# Substitutions in a minibinder against a Yippee domain-containing protein

The target was a Yippee domain-containing protein from Lamiales.

Target sequence: METTTLVRFDQNEDASFYLCRQCKTHVALQQELLHKIVHNHHGLFNNMVNVALGQNYAVVTDQITATASCINCNSNFGAKFISLKFETPAIKAGRFMIDMTNLLLWKGNRLVYAHTEEPVQNA

Starting binder sequence: GTSEVLELFRKVVEGLIDGSKLDEAREKHEEIMRAIEEMGFSKKELNWIVNVMTVYARENGFDDLGDKLERILDSEELVEELDEILKEALA

Predicted complex (target, then binder):
């Protein structure tokens, strides 16, 4: 069994990063978010950490992707682009298209839902 | 495939950037609409095309165009709305 060391970001007032909504595993620095697609609450990320990839699969749109999930709890985030016939500066192989409803954001000194930036309920 | 339509859209954006290429961009818009009609893309493929167009437009500084394109994602009238959006942008 392979033991995977999780990456952790410093959680301070100067830091902003995304976390898995289910288990709070850290998954990306805020600056890794390149574009938001507000319509469906997705984000295009340059890079992520602590993400497990599923099997590659072809989509009818001339691309090969792999599912991307939390390495700690297997929550499904979306997909990583493995191969693309058409690329833009932001949409490139190696980058991630992520459903941000499955993420939280640490924003300086508070935790918010990534897609709305509303405060996480303290319960 | 979808990449062929997206390469045509690159030329449309080139005409928005450089007005000497505007006539070529208008021709490429028409080619996009013909390709969509002829190739019979699925809803998923059409949404991918428009999703990439949205990102590409914003990457090139055309935020209003990107916003208009984003709003037609998942629309039942996506092809007609795309045609109108591109026509307006190239007017």
């Amino acid at each position: 069994m392979e033991t995977t060391t999780l990456v952790r970001f410093d959680q301070n007032e100067d830091a902003s990063f995304y976390l898995c909504r289910q288990c709070k595993t850290h998954v990306a620095l805020q600056q890794e978010l390149l574009h938001k697609i507000v319509h469906n609450h997705h984000g295009l990320f340059n890079n992520m950490v602590n993400v497990a990839l599923g099997q590659n699969y072809a989509v009818v749109t001339d691309q090969i992707t792999a599912t991307a999930s939390c390495i700690n709890c297997n929550s499904n985030f979306g997909a990583k682009f493995i191969s693309l016939k058409f690329e833009t500066p932001a949409i490139k192989a190696g980058r991630f298209m992520i459903d941000m409803t499955n993420l939280l954001l640490w924003k300086g000194n508070r935790l918010v839902y990534a897609h709305t930036e509303e405060p996480v309920q303290n319960a | 495939g979808t990449s062929e339509v997206l390469e045509l859209f690159r030329k449309v954006v080139e005409g928005l950037i450089d007005g000497s290429k505007l006539d070529e961009a208008r021709e490429k818009h028409e080619e996009i609409m013909r390709a969509i009609e002829e190739m019979g893309f699925s809803k998923k493929e059409l949404n991918w095309i428009v999703n990439v167009m949205t990102v590409y437009a914003r990457e090139n500084g055309f935020d209003d165009l990107g916003d208009k394109l984003e709003r037609i994602l998942d629309s039942e009238e996506l092809v007609e709305e795309l045609d109108e959006i591109l026509k307006e942008a190239l007017a």

All structures and outcomes described here were predicted by computation, and none was measured experimentally.

## Step 1: T54I and E70D

In the starting binder, Thr54 (helix 3) had no stable target contact, while Glu70 (helix 4) lay against target Ile37, Val38 and His39 and hydrogen-bonded to the backbone of the last two. Together, T54I and E70D were predicted to strengthen binding, and this design became the baseline.

Asp70 kept both backbone bonds, and Ile54 grazed target Ile37. Binder Arg58 and Arg10 gained hydrogen bonds to the backbone of target Lys36 and Glu87, respectively. The shorter acid may have let the binder sit closer, although the substitutions were not separated here.

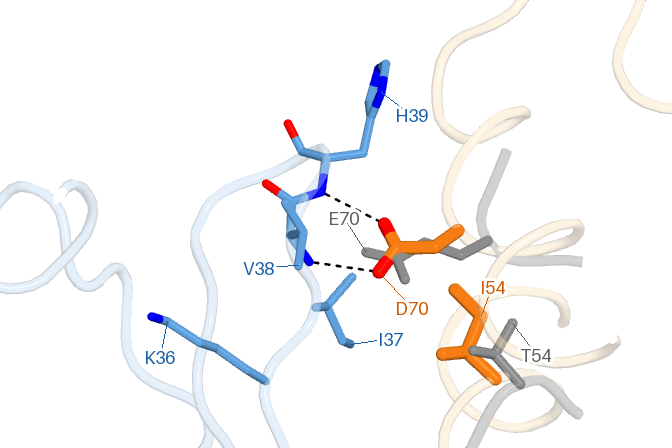
E70D and T54I beside target Lys36 to His39, with old side chains in gray, new ones in orange and target residues in blue. These views use one predicted model apiece and draw its polar contacts as dashes; the description keeps to bonds found in a majority of the models.

## Step 2: E45K, E59Y and L73Q

Binder Glu45 (helix 3) touched target Thr61, and Leu73 (helix 4) met target His39. Binder Glu59 (helix 3) rested on target Pro89 and hydrogen-bonded to Thr88 and the Ala90 backbone. Replacing all three was predicted to weaken binding greatly, so the baseline stood.

The binder could not be placed reliably. Loss of the Glu59 carboxylate, a good acceptor for hydroxyl and backbone amide groups, was one possible cause.

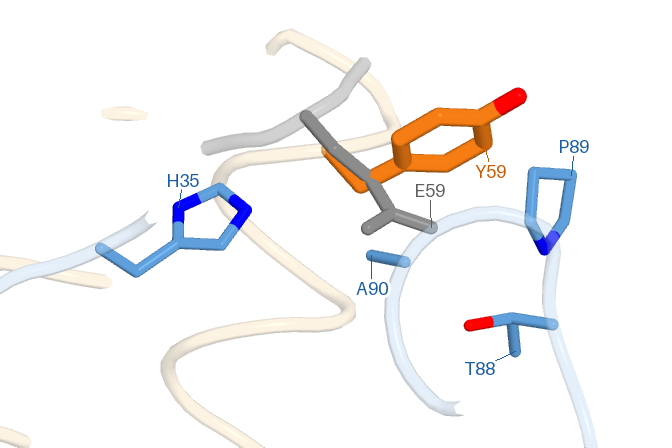
E59Y with target His35, Thr88, Pro89 and Ala90.

## Step 3: Y56F

Binder Tyr56 (helix 3) leaned on target Thr88. Removing its hydroxyl left predicted binding essentially unchanged, and the substitution was not adopted. Phe56 made the same contact, suggesting that the ring was sufficient there.

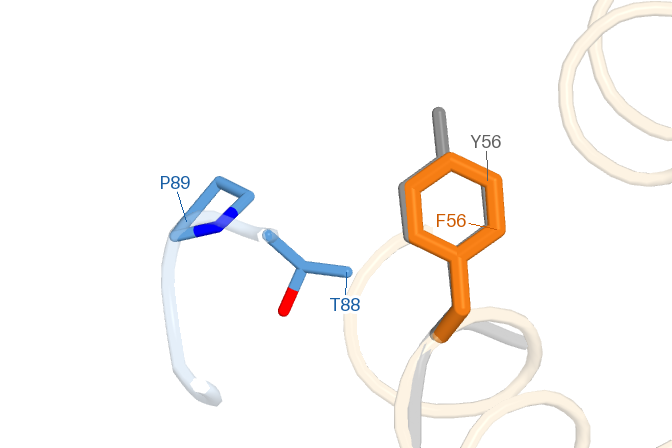
Y56F beside target Thr88 and Pro89.

## Step 4: L6R, W48T and E59Y

Binder Leu6 (helix 1) contacted target Phe86, Trp48 (helix 3) sat against target Gln63, Phe81 and Leu84, and Glu59 held the target's Thr88–Ala90 loop. A large loss of binding was predicted, and the variant was discarded.

No dependable model of the complex emerged. Removing two hydrophobic side chains along with the carboxylate probably disrupted several contacts at once.

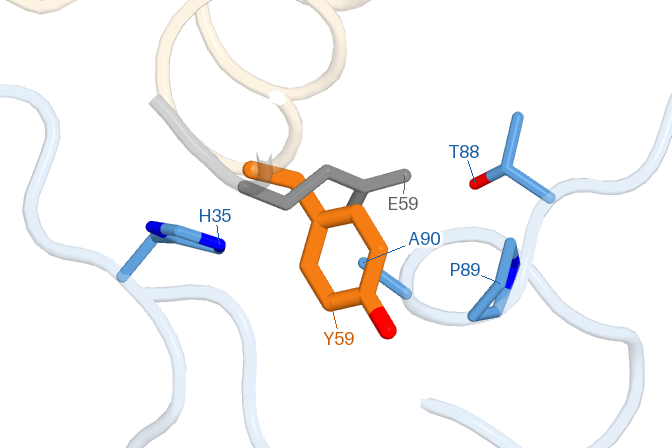
E59Y near target His35 and Thr88 to Ala90.

## Step 5: L6F, E7D and R58E

Leu6 and Glu7 of binder helix 1 both touched target Phe86, and Arg58 (helix 3) bonded to the target's Lys36 backbone. The combination was predicted to weaken binding sharply and was rejected.

Phe6 still met target Phe86, but Asp7 scarcely reached it. Glu58 bonded to target His35 instead of Lys36. Unlike arginine, a carboxylate cannot donate a hydrogen bond to a backbone carbonyl, which may explain part of the loss.

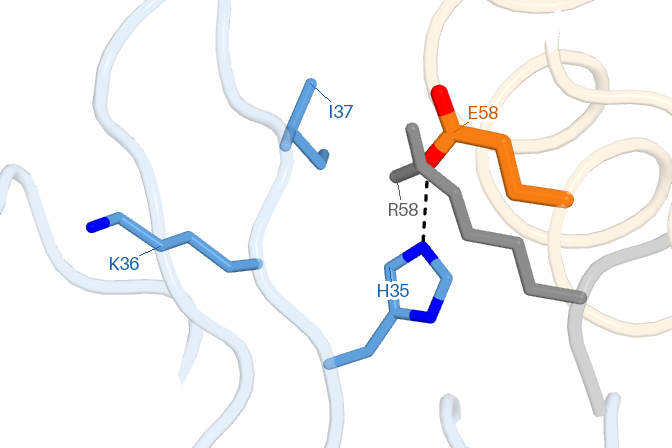
R58E with target His35, Lys36 and Ile37.

## Step 6: T2S

At the start of binder helix 1, Thr2 touched target Thr61 and bonded to Asp62 through both backbone and side chain. Serine was predicted to weaken binding and was not kept.

Ser2 preserved those hydrogen bonds but lay against target Val60, while binder Ser3 lost its close packing with Asp62. The threonine methyl group may therefore have helped to position the helix end.

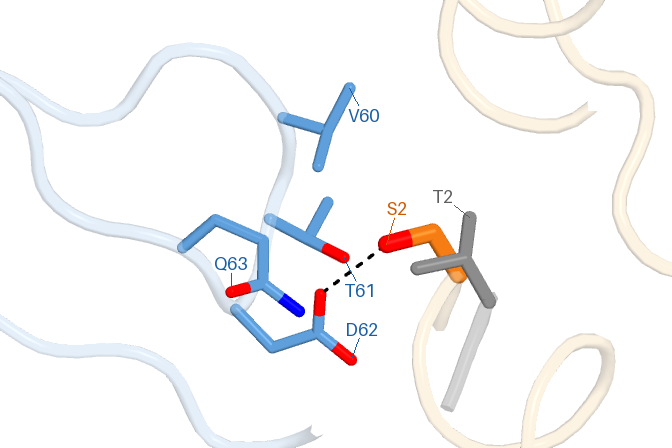
T2S beside target Val60 to Gln63.

## Step 7: E59S and D70E

Binder Glu59 and Asp70 bonded to separate target loops, the former at Thr88 and Ala90, the latter at Val38 and His39. With one shortened and the other lengthened, predicted binding fell steeply, and the baseline was retained.

The binder's position was too uncertain to assign contacts. Serine was probably too short to replace Glu59, though the reversal at position 70 may also have contributed.

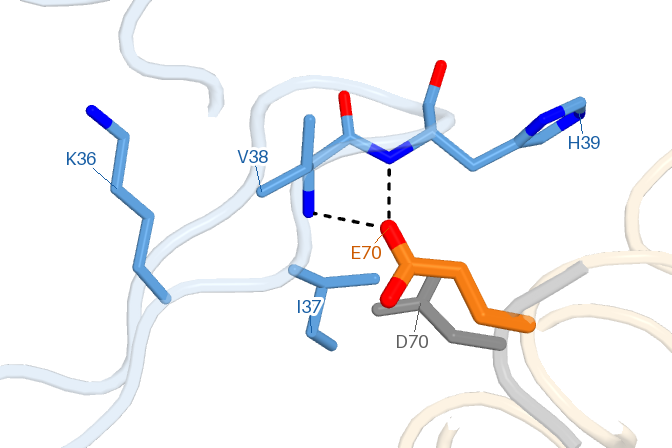
D70E with target Lys36 to His39.

## Step 8: R10I, E45L and E59V

Binder Arg10 (helix 1) lay on target Phe86 and bonded to the Glu87 backbone; binder Glu45 and Glu59 met target Thr61 and the Thr88 loop, respectively. Making all three hydrophobic was predicted to weaken binding severely, and none was carried forward.

No trustworthy arrangement was obtained. Aliphatic side chains cannot replace the hydrogen bonds of Arg10 or Glu59, a plausible reason for the result.

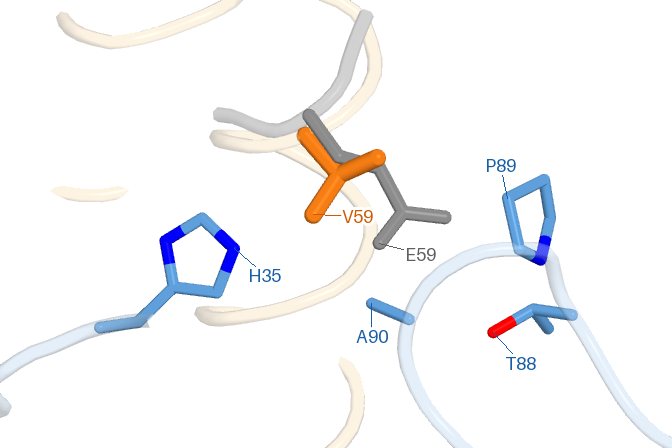
E59V near target His35 and Thr88 to Ala90.

## Step 9: T2V and D70E

Binder Thr2 bonded to target Asp62, and binder Asp70 to the backbone of target Val38 and His39. Much weaker binding was predicted for this pair, which was dropped.

Val2, lacking a hydroxyl, only brushed target Thr61 and Asp62. Glu70 kept the backbone bonds, but binder Arg58 released target Lys36. Losses at both sites may have added up.

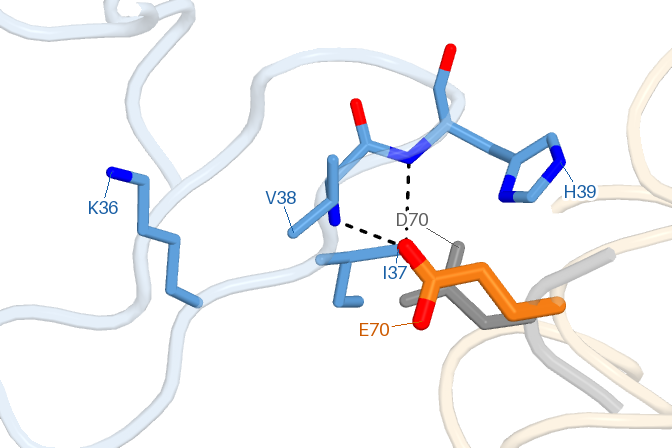
D70E beside target Lys36, Ile37, Val38 and His39.

## Step 10: T2A, L6F and Y56F

Binder Thr2, Leu6 and Tyr56 contacted target Asp62, Phe86 and Thr88, respectively. Their joint replacement was predicted to weaken binding, leaving the baseline in place.

Phe6 additionally reached target Gln63, and Phe56 reached target Phe86, but Ala2 bonded to Asp62 only through its backbone. Binder Glu59 also slipped off target Pro89. The added aromatic contact apparently did not offset these losses.

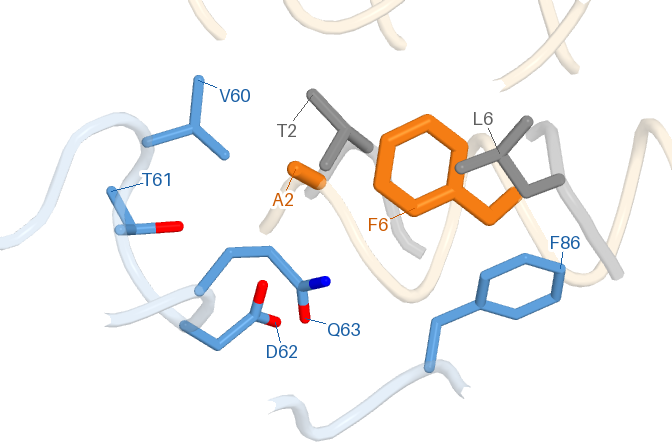
T2A and L6F with target Val60 to Gln63 and Phe86.

## Step 11: E59D, D70T and R71Q

Binder Glu59 and Asp70 held their two target loops, while Arg71 (helix 4) only skimmed target His39. The prediction was for far weaker binding, and the variant was set aside.

Asp59 bonded to target His35 instead of Thr88 and Ala90. Thr70 touched target His39 without the backbone bonds, and binder Arg58 lost target Lys36. Charge alone seemed insufficient to preserve the contacts of position 59, although its share of the loss was unresolved.

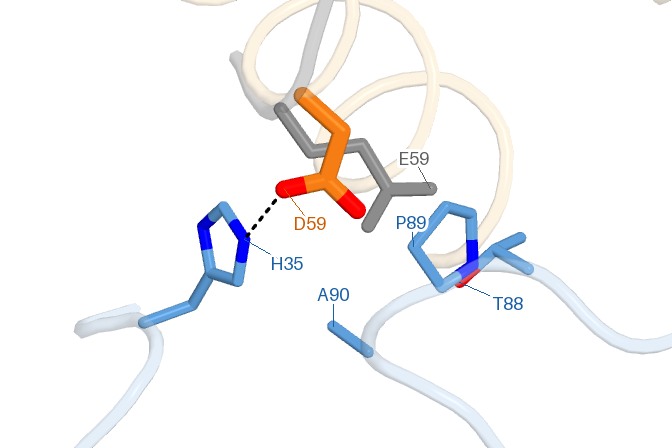
E59D with target His35 and Thr88 to Ala90.

## Step 12: G1A, E7R and I54Y

The binder's terminal Gly1 had marginal contact with target Thr61 and Asp62, as did Ile54 with target Ile37; binder Glu7 lay on target Phe86. These substitutions were predicted to weaken binding and were not retained.

The Ala1 backbone bonded to target Asp62, and Arg7 stayed on Phe86. Tyr54 bonded to the target's Lys36 backbone, while binder Arg58 lost that partner and Asp70 left target Ile37. The bulky ring may have displaced its neighbors.

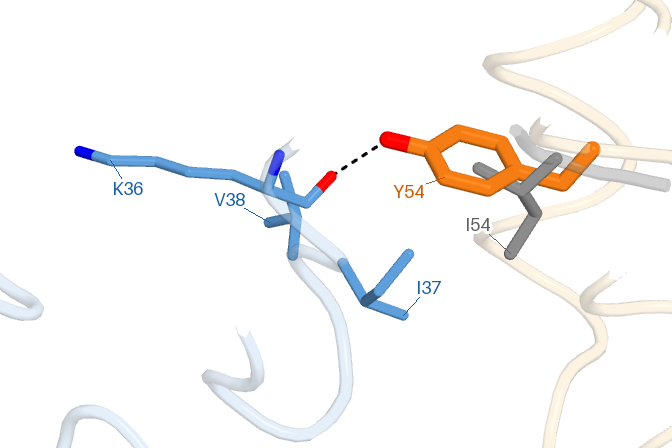
I54Y beside target Lys36, Ile37 and Val38.

## Step 13: R10L, E45D and L73R

Binder Arg10 engaged target Phe86 and Glu87, Glu45 touched target Thr61, and Leu73 lay against target His39. Predicted binding weakened drastically with these substitutions, so the baseline stayed.

The complex could not be modelled with confidence, leaving no contacts to explain the result. Loss of the Arg10 hydrogen bond and crowding by a long cationic residue at position 73 were both possible.

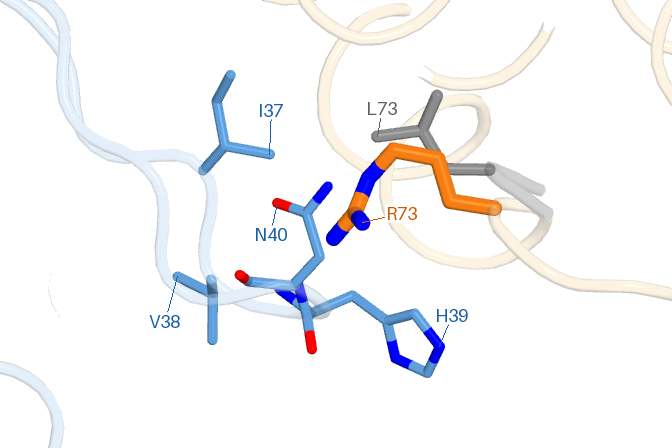
L73R with target Ile37 to Asn40.

## Step 14: D70E

Binder Asp70 touched target Ile37 and Val38 and bonded to the Val38 and His39 backbone. Restoring glutamate alone was predicted to weaken binding, and aspartate remained.

Glu70 kept those contacts, yet binder Arg58 again lost its bond to target Lys36, as in step 9. This isolated comparison suggested that the extra methylene disturbed the neighboring fit.

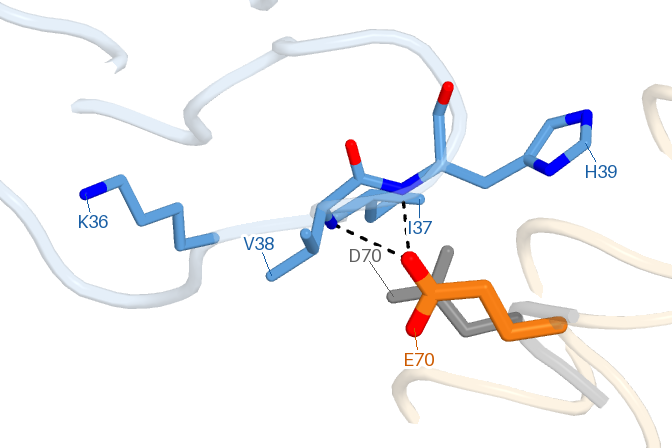
D70E near target Lys36 to His39.

## Step 15: L73V

Binder Leu73 rested against target His39 and also bonded to it through its own backbone. Valine was predicted to strengthen binding and entered the baseline.

Val73 lost that bond but touched both His39 and Asn40 of the target. Binder Asp70 gained further hydrogen bonds to His39, and binder Arg71 settled against it. The smaller hydrophobic side chain probably made room for the histidine along helix 4.

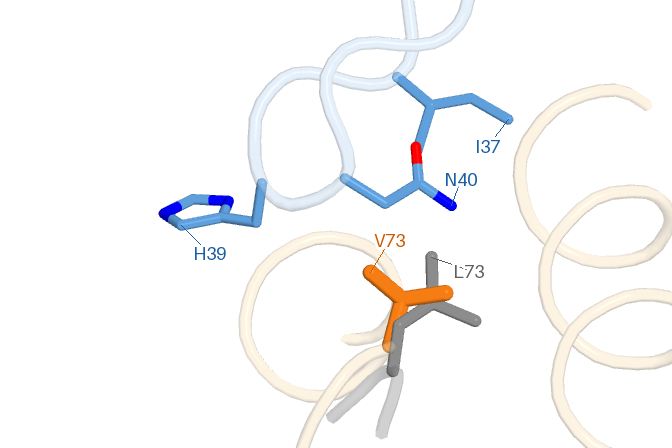
L73V beside target Ile37, His39 and Asn40.

## Step 16: E45D, N51T and D74N

Binder Glu45 touched target Thr61, and Asn51 (helix 3) contacted target Ile37 and bonded to Asn40. Binder Asp74, in the loop after helix 4, hardly reached target His39 and Asn40. Stronger binding was predicted, and all three substitutions were carried forward.

Asn74 bonded to the target's His39 backbone and lay against Asn40, whereas Asp45 and Thr51 made only faint contacts. Binder Trp48 gained target Ile91, though binder Thr2 and Arg10 lost bonds to target Thr61 and Glu87. The Asn74 amide, able to donate hydrogen bonds, may have helped, but it was not tested alone.

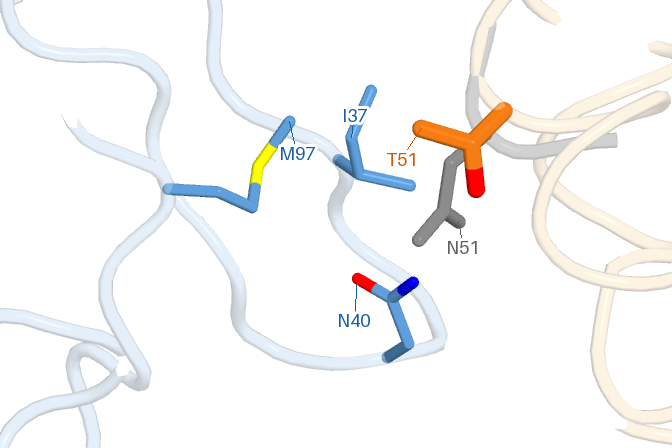
N51T with target Ile37, Asn40 and Met97.

## Step 17: W48M, E59W and V73Y

Binder Trp48 contacted target Gln63, Phe81, Leu84 and Ile91, Glu59 held the target's Thr88 loop, and Val73 met target His39 and Asn40. This set was predicted to weaken binding greatly and was abandoned.

No reliable placement was found. Loss of the broad Trp48 ring, removal of the carboxylate and added bulk at position 73 could each have mattered.

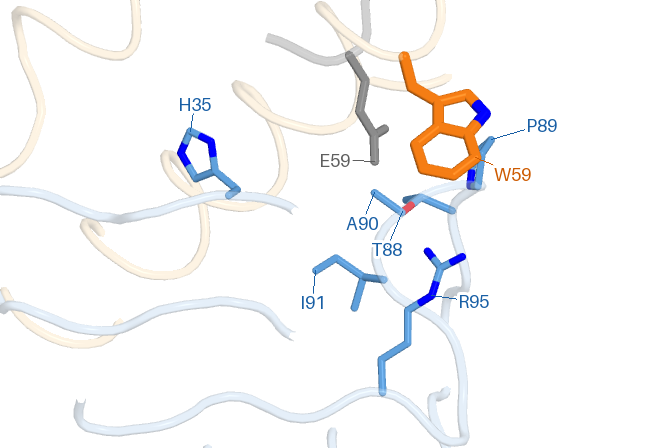
E59W near target His35, Thr88 to Ile91, and Arg95.

## Step 18: F9Y, S20A and K44E

Binder Phe9 (helix 1), Ser20 (a loop) and Lys44 (helix 3) had no persistent contact with the target. Substituting them was predicted to strengthen binding, and the variant became the baseline.

Glu44 now touched target Val59, while Tyr9 and Ala20 stayed out of the interface. This contact explained little; altered charge or effects within the binder's fold may have contributed.

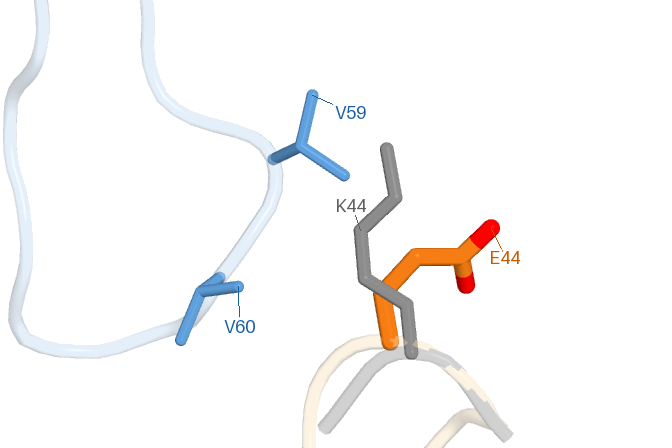
K44E beside target Val59 and Val60.

## Final design: F9Y, S20A, K44E, E45D, N51T, T54I, E70D, L73V and D74N

The step 18 design was the best overall. It was predicted to bind far more strongly than the starting binder, with a confidently modelled interface.

Final binder sequence: GTSEVLELYRKVVEGLIDGAKLDEAREKHEEIMRAIEEMGFSKEDLNWIVTVMIVYARENGFDDLGDKLDRIVNSEELVEELDEILKEALA

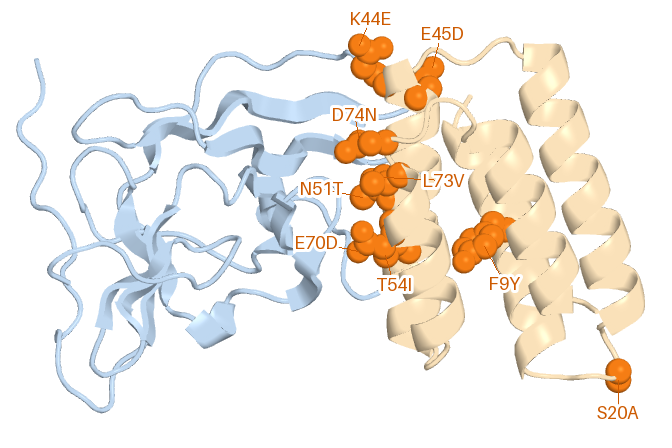
The final complex, with the target in pale blue, the binder in pale orange and side chains that differ from the start as orange spheres.

## What the predictions favored

The favored designs kept a hydrophobic center, with binder Leu6, Trp48, Val52 and Val55 covering target Phe81, Phe86 and Ile91. Either tyrosine or phenylalanine served at binder position 56, against target Thr88.

Around this center, the predictions favored polar side chains of particular size. On the binder, threonine was preferred at position 2 beside target Thr61 and Asp62, and aspartate over glutamate at 70, facing the target's Val38–His39 backbone. Binder Arg58 supplied a donor for the target's Lys36 backbone, and Glu59 an acceptor for target Thr88 and Ala90. Near target His39 and Asn40, valine was preferred to leucine at binder position 73, while Asn74 was supported only in combination.

The predictions argued against trimming binder Thr2, lengthening Asp70 or displacing Arg58. Every variant that replaced Glu59 or Trp48, or put a larger polar residue at 73, was predicted to bind far more weakly, although each carried other substitutions too.